Side-chain swaps in a nanobody against a peroxiredoxin

The target was a peroxiredoxin of the SACOL1771 subfamily from Bhargavaea beijingensis, and the binder was a 112-residue nanobody. All structures and binding outcomes here were computed, and none was checked by experiment. Residues are numbered sequentially along each chain, not by an antibody scheme.

Target sequence: MAMGKKEIKIVWTGGVAGSGKLEGEYLKTELAIPRSYKGSGEGSEPMELLVSAAATCYIATLTSILENRKLPVEDVTMDSEIEASKEGMKITHVPQIALSADATEEQRQAAEKAMELADKACTVGNLLEKAGAEIDIRGLVLNR

Starting design: EVQLVESGGGLVQAGGSLRLSCVASGIKERLIPMAWYRQPPGNERDWVATIGLITTLYADSVKGRFTVSRDNAKNTLYLQMNSLEPEDTATYYCWDYDRKIWGQGTLVTVSS

Predicted starting complex, target first:
Amino acid sequence: MAMGKKEIKIVWTGGVAGSGKLEGEYLKTELAIPRSYKGSGEGSEPMELLVSAAATCYIATLTSILENRKLPVEDVTMDSEIEASKEGMKITHVPQIALSADATEEQRQAAEKAMELADKACTVGNLLEKAGAEIDIRGLVLNR
Amino acid sequence: EVQLVESGGGLVQAGGSLRLSCVASGIKERLIPMAWYRQPPGNERDWVATIGLITTLYADSVKGRFTVSRDNAKNTLYLQMNSLEPEDTATYYCWDYDRKIWGQGTLVTVSS
Repeated sequence: MAMGKKEIKIVWTGGVAGSGKLEGEYLKTELAIPRSYKGSGEGSEPMELLVSAAATCYIATLTSILENRKLPVEDVTMDSEIEASKEGMKITHVPQIALSADATEEQRQAAEKAMELADKACTVGNLLEKAGAEIDIRGLVLNR
Repeated sequence: EVQLVESGGGLVQAGGSLRLSCVASGIKERLIPMAWYRQPPGNERDWVATIGLITTLYADSVKGRFTVSRDNAKNTLYLQMNSLEPEDTATYYCWDYDRKIWGQGTLVTVSS
């Protein structure tokens, strides 16, 4: 996590079936209680926000490592999911790192390693693992 | 033993369509991430498409004509190929990035 203070404001209207508006400096979204908890289900909720925080930390960390290693990255895209079950919480990240067509095998291997290093260096992911969550990285590297 | 088996290849007229399948046997886990590659006669294997959880990516040469998809219940990866051209003639392979295994390939021949 970056050092410093971050603040958000939430205004909630209408009880369990109602809705909230979350506002930070850059993050703005509608909130709702899920239908499984007798809410409207028409807004974001803690699991979606949690995986968003984890994914943001991971992709920012990965991007920094790729840049510091001066790899010929053309694009990074990523899907993430969070699942809660009787066995606990599991987050899966699937980054797809596209290198330039002329990237070397050494550069491909460095990009592969960067995904592992980002997992180890991601402070939000590490905090969640300390709390018992599982973080699974299933990424890929391709040449365009 | 874990195996990827492609099928659905064959001879098709230019402008036609085919759907390829890649069935994973010996695997009970999700097929994430996966890719299709192709090897034109006398050439190296070229990347065609990838699929993660949601996001699919395509080589420029097939974008808009090919669609990759996955059915997790059947442990099957698909490649829908439309508006086929003679240049699409190749042996098509699926690739499992996590397990680092190739399928055996299925031949697609597009006649003019």

The starting design sat mainly on the target's strands. In CDR2, Leu53, Ile54 and Thr55 made backbone hydrogen bonds to target Asp79, while Thr50 and Leu57 met target Gln96. In CDR1, Ile32 and Pro33 rested on target Val94, and Arg30 formed a salt bridge with target Glu81. CDR3 lay by the target's Arg138 and Leu140, and framework Trp47 covered its Leu142.

The first design changed tyrosine 97 to histidine in CDR3, where the tyrosine had rested on target Leu140. Predicted affinity rose, and this became the current lead. His97 kept that packing and added a hydrogen bond to Glu112 on a target helix, which binder Lys100 now reached with a salt bridge. The smaller ring may have helped the loop settle near this acid, though the contacts did not establish a cause.

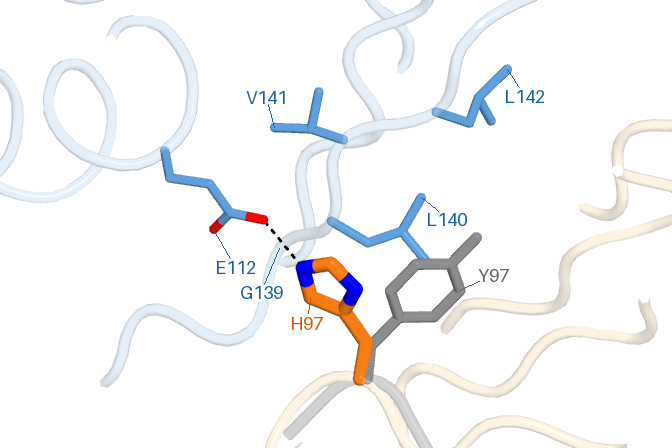
Tyrosine 97 to histidine near target Glu112 and Leu140, with the old side chain gray, the new one orange and target residues blue. Only one of the repeated predictions is pictured each time, with dashes for its possible hydrogen bonds; a bond that most other predictions lack is treated as absent in the text.

Next came leucine 57 to valine, at a CDR2 position that lay against target Gln96. The variant was predicted to bind worse and was set aside. Val57 touched both Gln96 and Leu142 of the target, but the hydrogen bonds from binder Thr50 to target Gln96 and binder His97 to target Glu112 disappeared. The shorter side chain probably let the binder shift at the expense of those bonds.

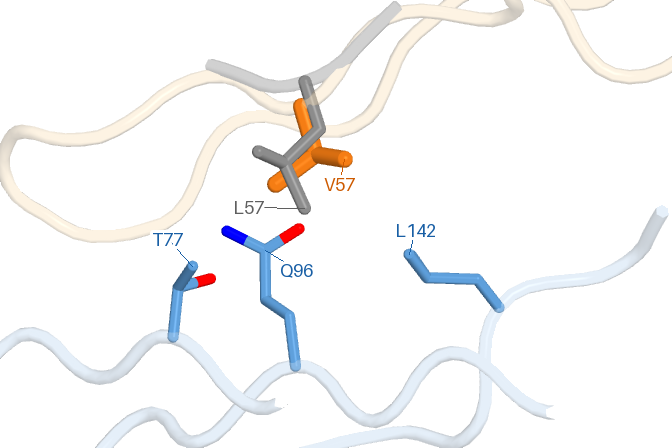
Leucine 57 to valine, with target Thr77, Gln96 and Leu142.

Glycine 52 to tyrosine altered a CDR2 residue that only grazed target Asp79, Val94 and Gln96. The model indicated severely impaired binding, and the current lead stayed. No reliable pose emerged, so there were no new contacts to read. A long, rigid aromatic side chain may not have fitted between the loop and the strands.

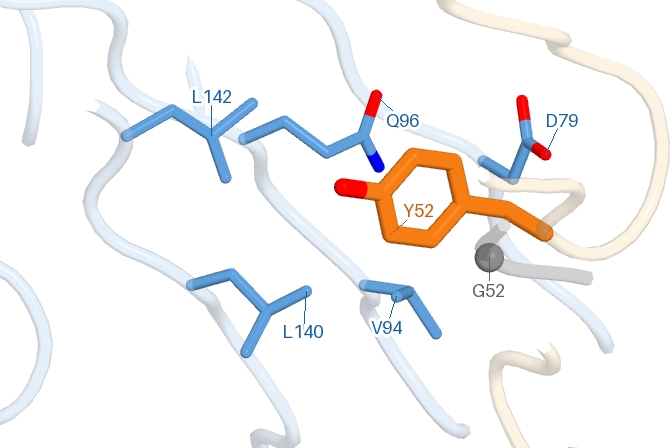
Glycine 52 to tyrosine, with target Asp79, Val94 and Gln96.

The next design combined leucine 53 to serine in CDR2 with aspartate 98 to glutamate in CDR3. The leucine had covered target Asp79, Ser80, Glu81 and Val94, while the aspartate just brushed target Arg138. This was a far looser predicted binder than the current lead, and both swaps were dropped. Ser53 retained only the backbone bond to Asp79, and Glu98 gained packing and a salt bridge with Arg138. Binder Thr55 lost its backbone bond to target Gln96, and binder Lys100 its salt bridge. Losing leucine's broad coverage was a plausible cause, but neither swap was tested alone.

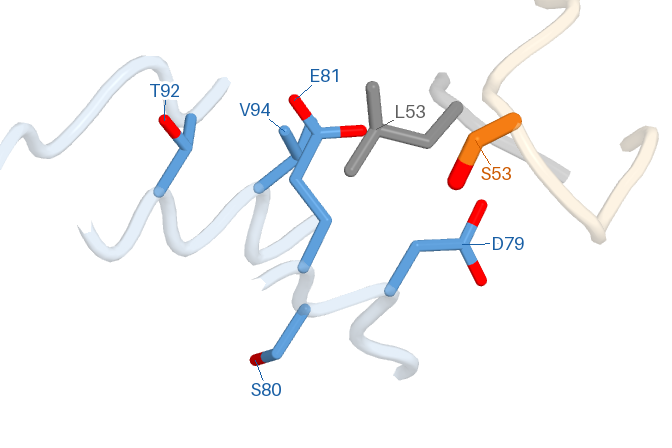
Leucine 53 to serine, with target Asp79, Ser80, Glu81 and Val94.

Isoleucine 32 to glutamate replaced a CDR1 side chain that leaned on target Arg138 in the current lead. Predicted affinity fell steeply, and the swap was discarded. The complex could not be placed with confidence. Despite the nearby arginine, a carboxylate was probably costly to bury beside the target's nonpolar Val94.

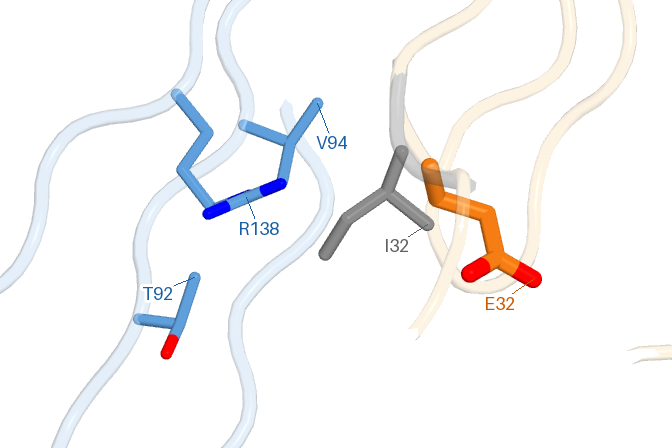
Isoleucine 32 to glutamate, with target Thr92, Val94 and Arg138.

Glutamate 29 to aspartate in CDR1 was then paired with isoleucine 54 to arginine in CDR2. The glutamate had formed a salt bridge with target Arg138, and the isoleucine had packed on target Asp79 and bonded to it through the backbone. The variant was expected to bind better, and it became the current lead with both swaps. Asp29 kept the salt bridge, and Arg54 kept the backbone bond but not the packing. A positive charge might suit this acidic stretch of the target, but no new contact explained the gain, and neither swap could be credited alone.

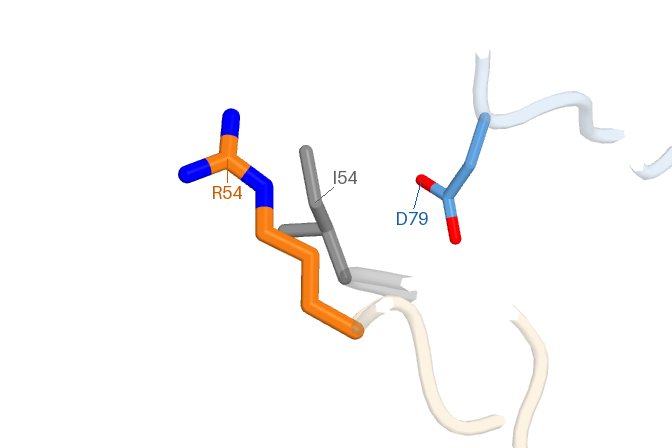
Isoleucine 54 to arginine, with target Asp79.

Lysine 100 to arginine changed the CDR3 residue that paired with target Glu112. Modelled binding was essentially unaltered, so the lysine stayed. Arg100 made the same salt bridge, suggesting that either positive group could serve.

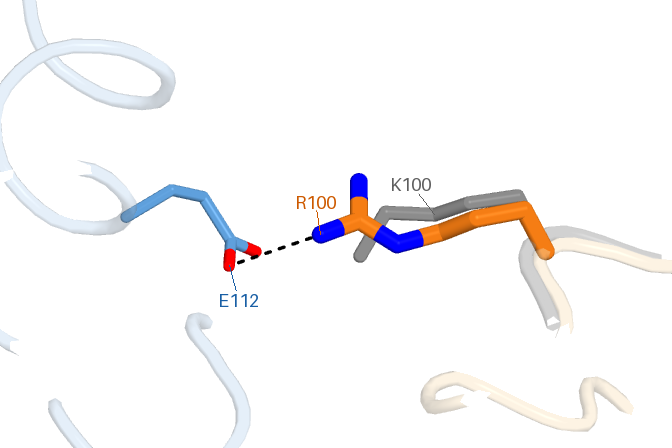
Lysine 100 to arginine, with target Glu112.

Leucine 57 to glutamate returned to the side chain lying on target Gln96. The result was a looser predicted binder than the current lead, and it was not kept. Glu57 gained a hydrogen bond to target Thr77 and a salt bridge with target Arg144, but it left Gln96 and came close to the like charge of target Asp75. Together with the valine result, this suggested that the site favored both leucine's reach and its nonpolar character.

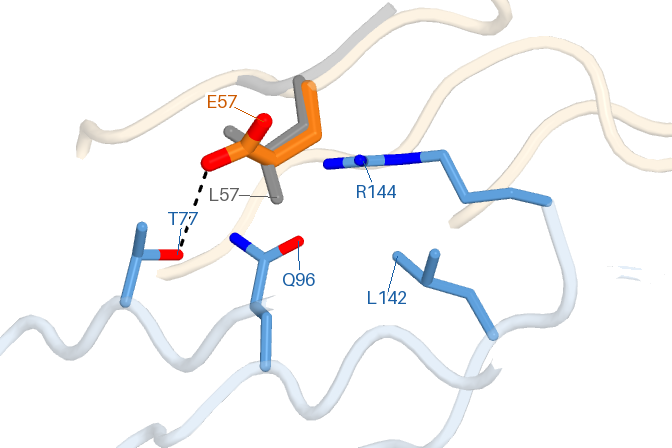
Leucine 57 to glutamate, with target Thr77, Gln96 and Arg144.

Threonine 55 to glycine removed a CDR2 side chain that touched target Thr77 and hydrogen-bonded to target Asp79. Predicted affinity declined, and the threonine was retained. Gly55 preserved the backbone bonds to target Asp79 and Gln96, but both side-chain contacts were gone. Those losses, perhaps with a floppier loop, were the likely cost.

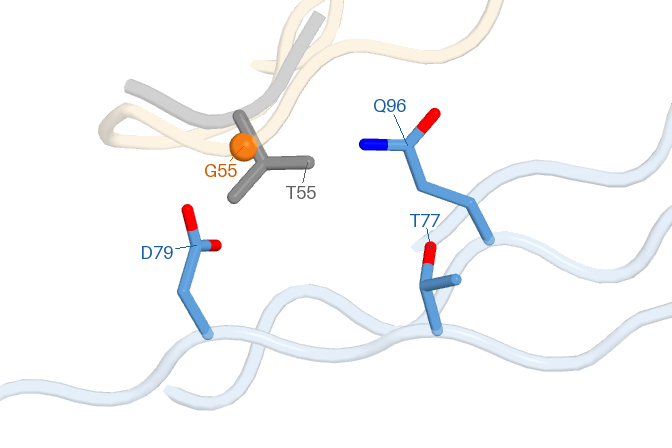
Threonine 55 to glycine, with target Thr77, Asp79 and Gln96.

Arginine 54 to tyrosine changed a residue that held target Asp79 through a backbone bond. This variant was predicted to bind less well and was left behind. Tyr54 kept the bond and packed on Asp79, while binder Lys100 lost its salt bridge to target Glu112. Isoleucine had packed here too, so a positive charge near the target's acids may have been worth more than added contact.

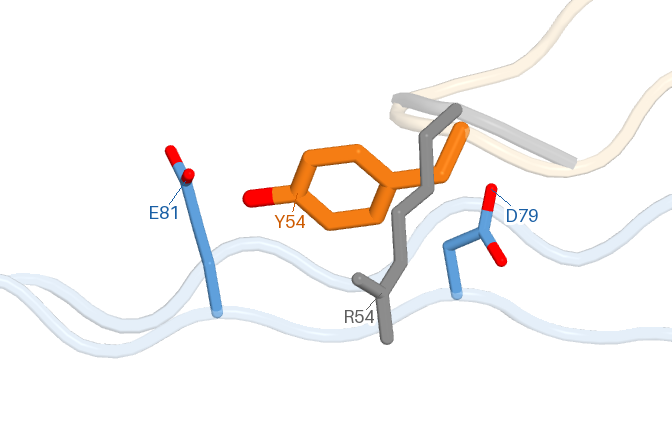
Arginine 54 to tyrosine, with target Asp79 and Glu81.

Isoleucine 32 to valine shortened a side chain that now rested on target Val94. The model showed about the same binding, and the current lead was unchanged. Val32 still met Val94, and binder Arg30 picked up a hydrogen bond to target Thr92. Set beside the glutamate result, this implied that staying nonpolar mattered more than exact size.

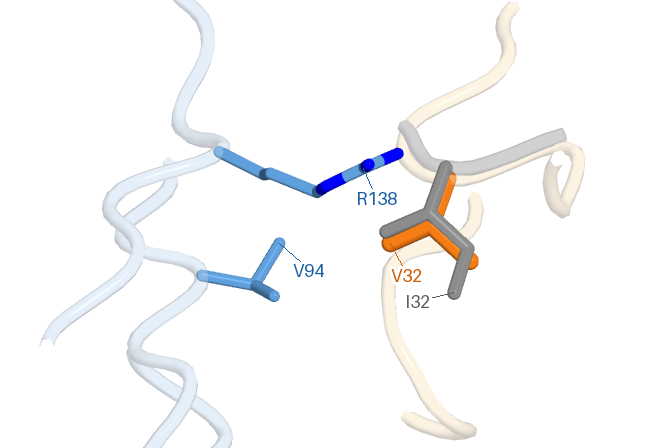
Isoleucine 32 to valine, with target Val94 and Arg138.

Glycine 52 to asparagine added a side chain where the binder scarcely reached target Asp79, Val94 and Gln96. This was a much looser predicted binder than the current lead, and the glycine stayed. Asn52 packed on Asp79 and Val94, but binder Ile32 came off Val94, binder Thr50 left target Leu140, and binder Thr55 lost its backbone bond to Gln96. The amide was probably buried without hydrogen-bond partners, and it seemed to disturb its neighbors.

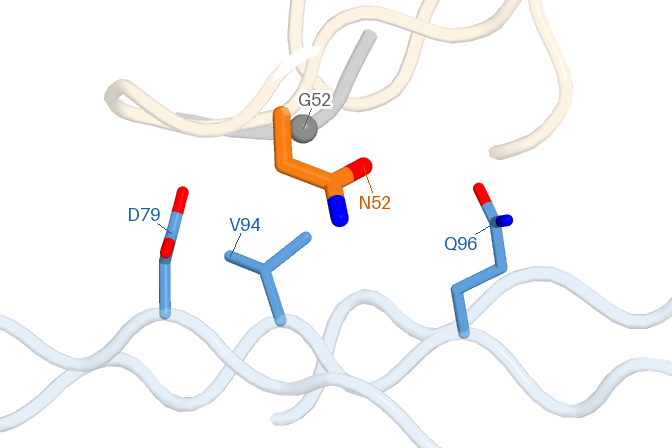
Glycine 52 to asparagine, with target Asp79, Val94 and Gln96.

Histidine 97 to tyrosine restored the original residue where the histidine had been bonding to target Glu112 and packing on it and Leu140. Predicted affinity stayed about level, and the histidine was kept. Tyr97 touched only Leu140. The hydrogen bond therefore looked dispensable in this background, and the contacts did not explain why histidine had helped earlier.

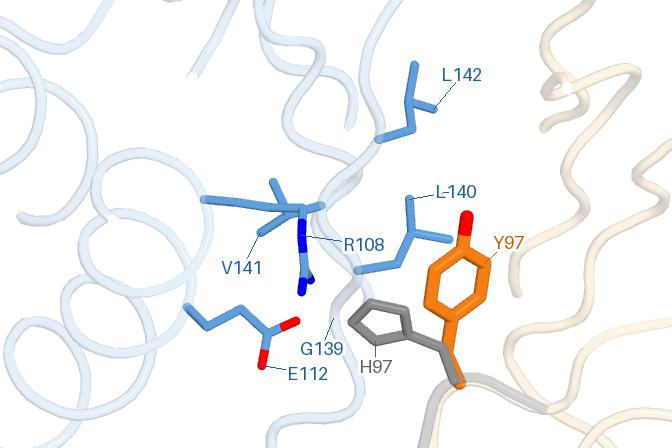
Histidine 97 to tyrosine, with target Glu112 and Leu140.

Threonine 55 to arginine replaced the small residue that touched target Thr77 and bonded to target Asp79 and Gln96. The variant was expected to bind far worse and was dropped. It gave no trustworthy pose. Since glycine had also fared worse, the position seemed to need a compact hydrogen-bonding side chain, with little room for a long one even of opposite charge to Asp79.

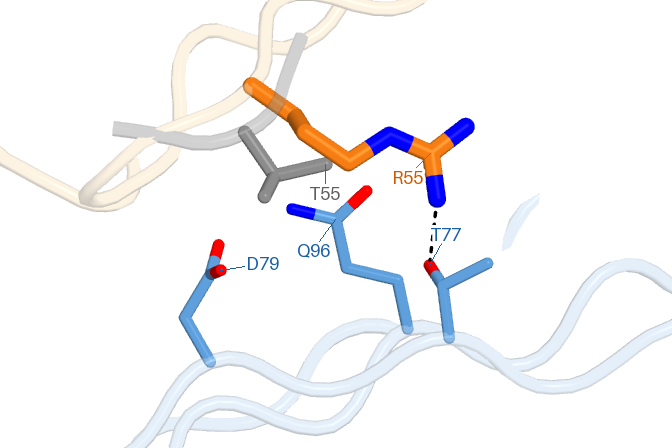
Threonine 55 to arginine, with target Thr77, Asp79 and Gln96.

Glycine 52 to leucine again changed the residue that made only glancing contact with target Asp79, Val94 and Gln96. The model indicated improved binding, and this became the current lead. Leu52 packed against target Thr77, Met78, Asp79 and Val94. As with asparagine, binder Thr50 gained packing on target Gln96, binder Leu57 reached target Thr77, and binder Thr55 lost its backbone bond to Gln96, so those shifts did not distinguish the outcomes. Leucine probably filled a gap that was too tight for tyrosine and too poor in polar partners for asparagine.

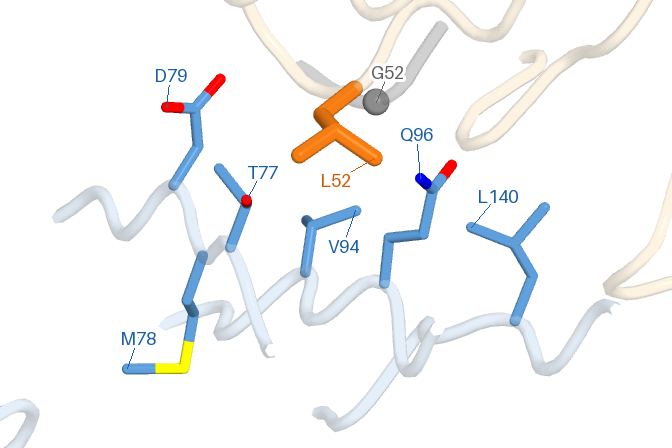
Glycine 52 to leucine, with target Thr77, Met78, Asp79 and Val94.

That design was the best overall, with a confidently modelled interface and far better predicted binding than the start. It carried glutamate 29 to aspartate, glycine 52 to leucine, isoleucine 54 to arginine and tyrosine 97 to histidine.

Final design: EVQLVESGGGLVQAGGSLRLSCVASGIKDRLIPMAWYRQPPGNERDWVATILLRTTLYADSVKGRFTVSRDNAKNTLYLQMNSLEPEDTATYYCWDHDRKIWGQGTLVTVSS

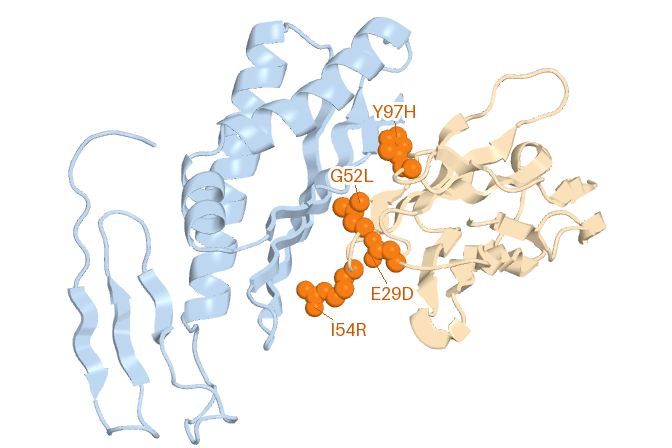
The final complex, with the target pale blue, the binder pale orange and the side chains that differ from the start shown as orange spheres.

Against this target, the predictions favored a CDR2 whose backbone at positions 53 to 55 bonded to target Asp79, supported by nonpolar packing across target Thr77, Val94 and Gln96. On the binder, that meant leucine at 52 and 57, probably leucine at 53, threonine at 55, and isoleucine or valine at 32. Around this core, the better models had arginine at 54, an acid at 29 facing target Arg138, Arg30 paired with target Glu81, and histidine or tyrosine at 97 on target Leu140. Lysine and arginine served equally at 100.

The predictions argued against a bulky aromatic or a polar amide at 52, an acid at 32 or 57, a shorter side chain at 57, tyrosine at 54, and either removing the side chain at 55 or replacing it with a long one. New salt bridges did not rescue designs that gave up leucine packing on the target's strands.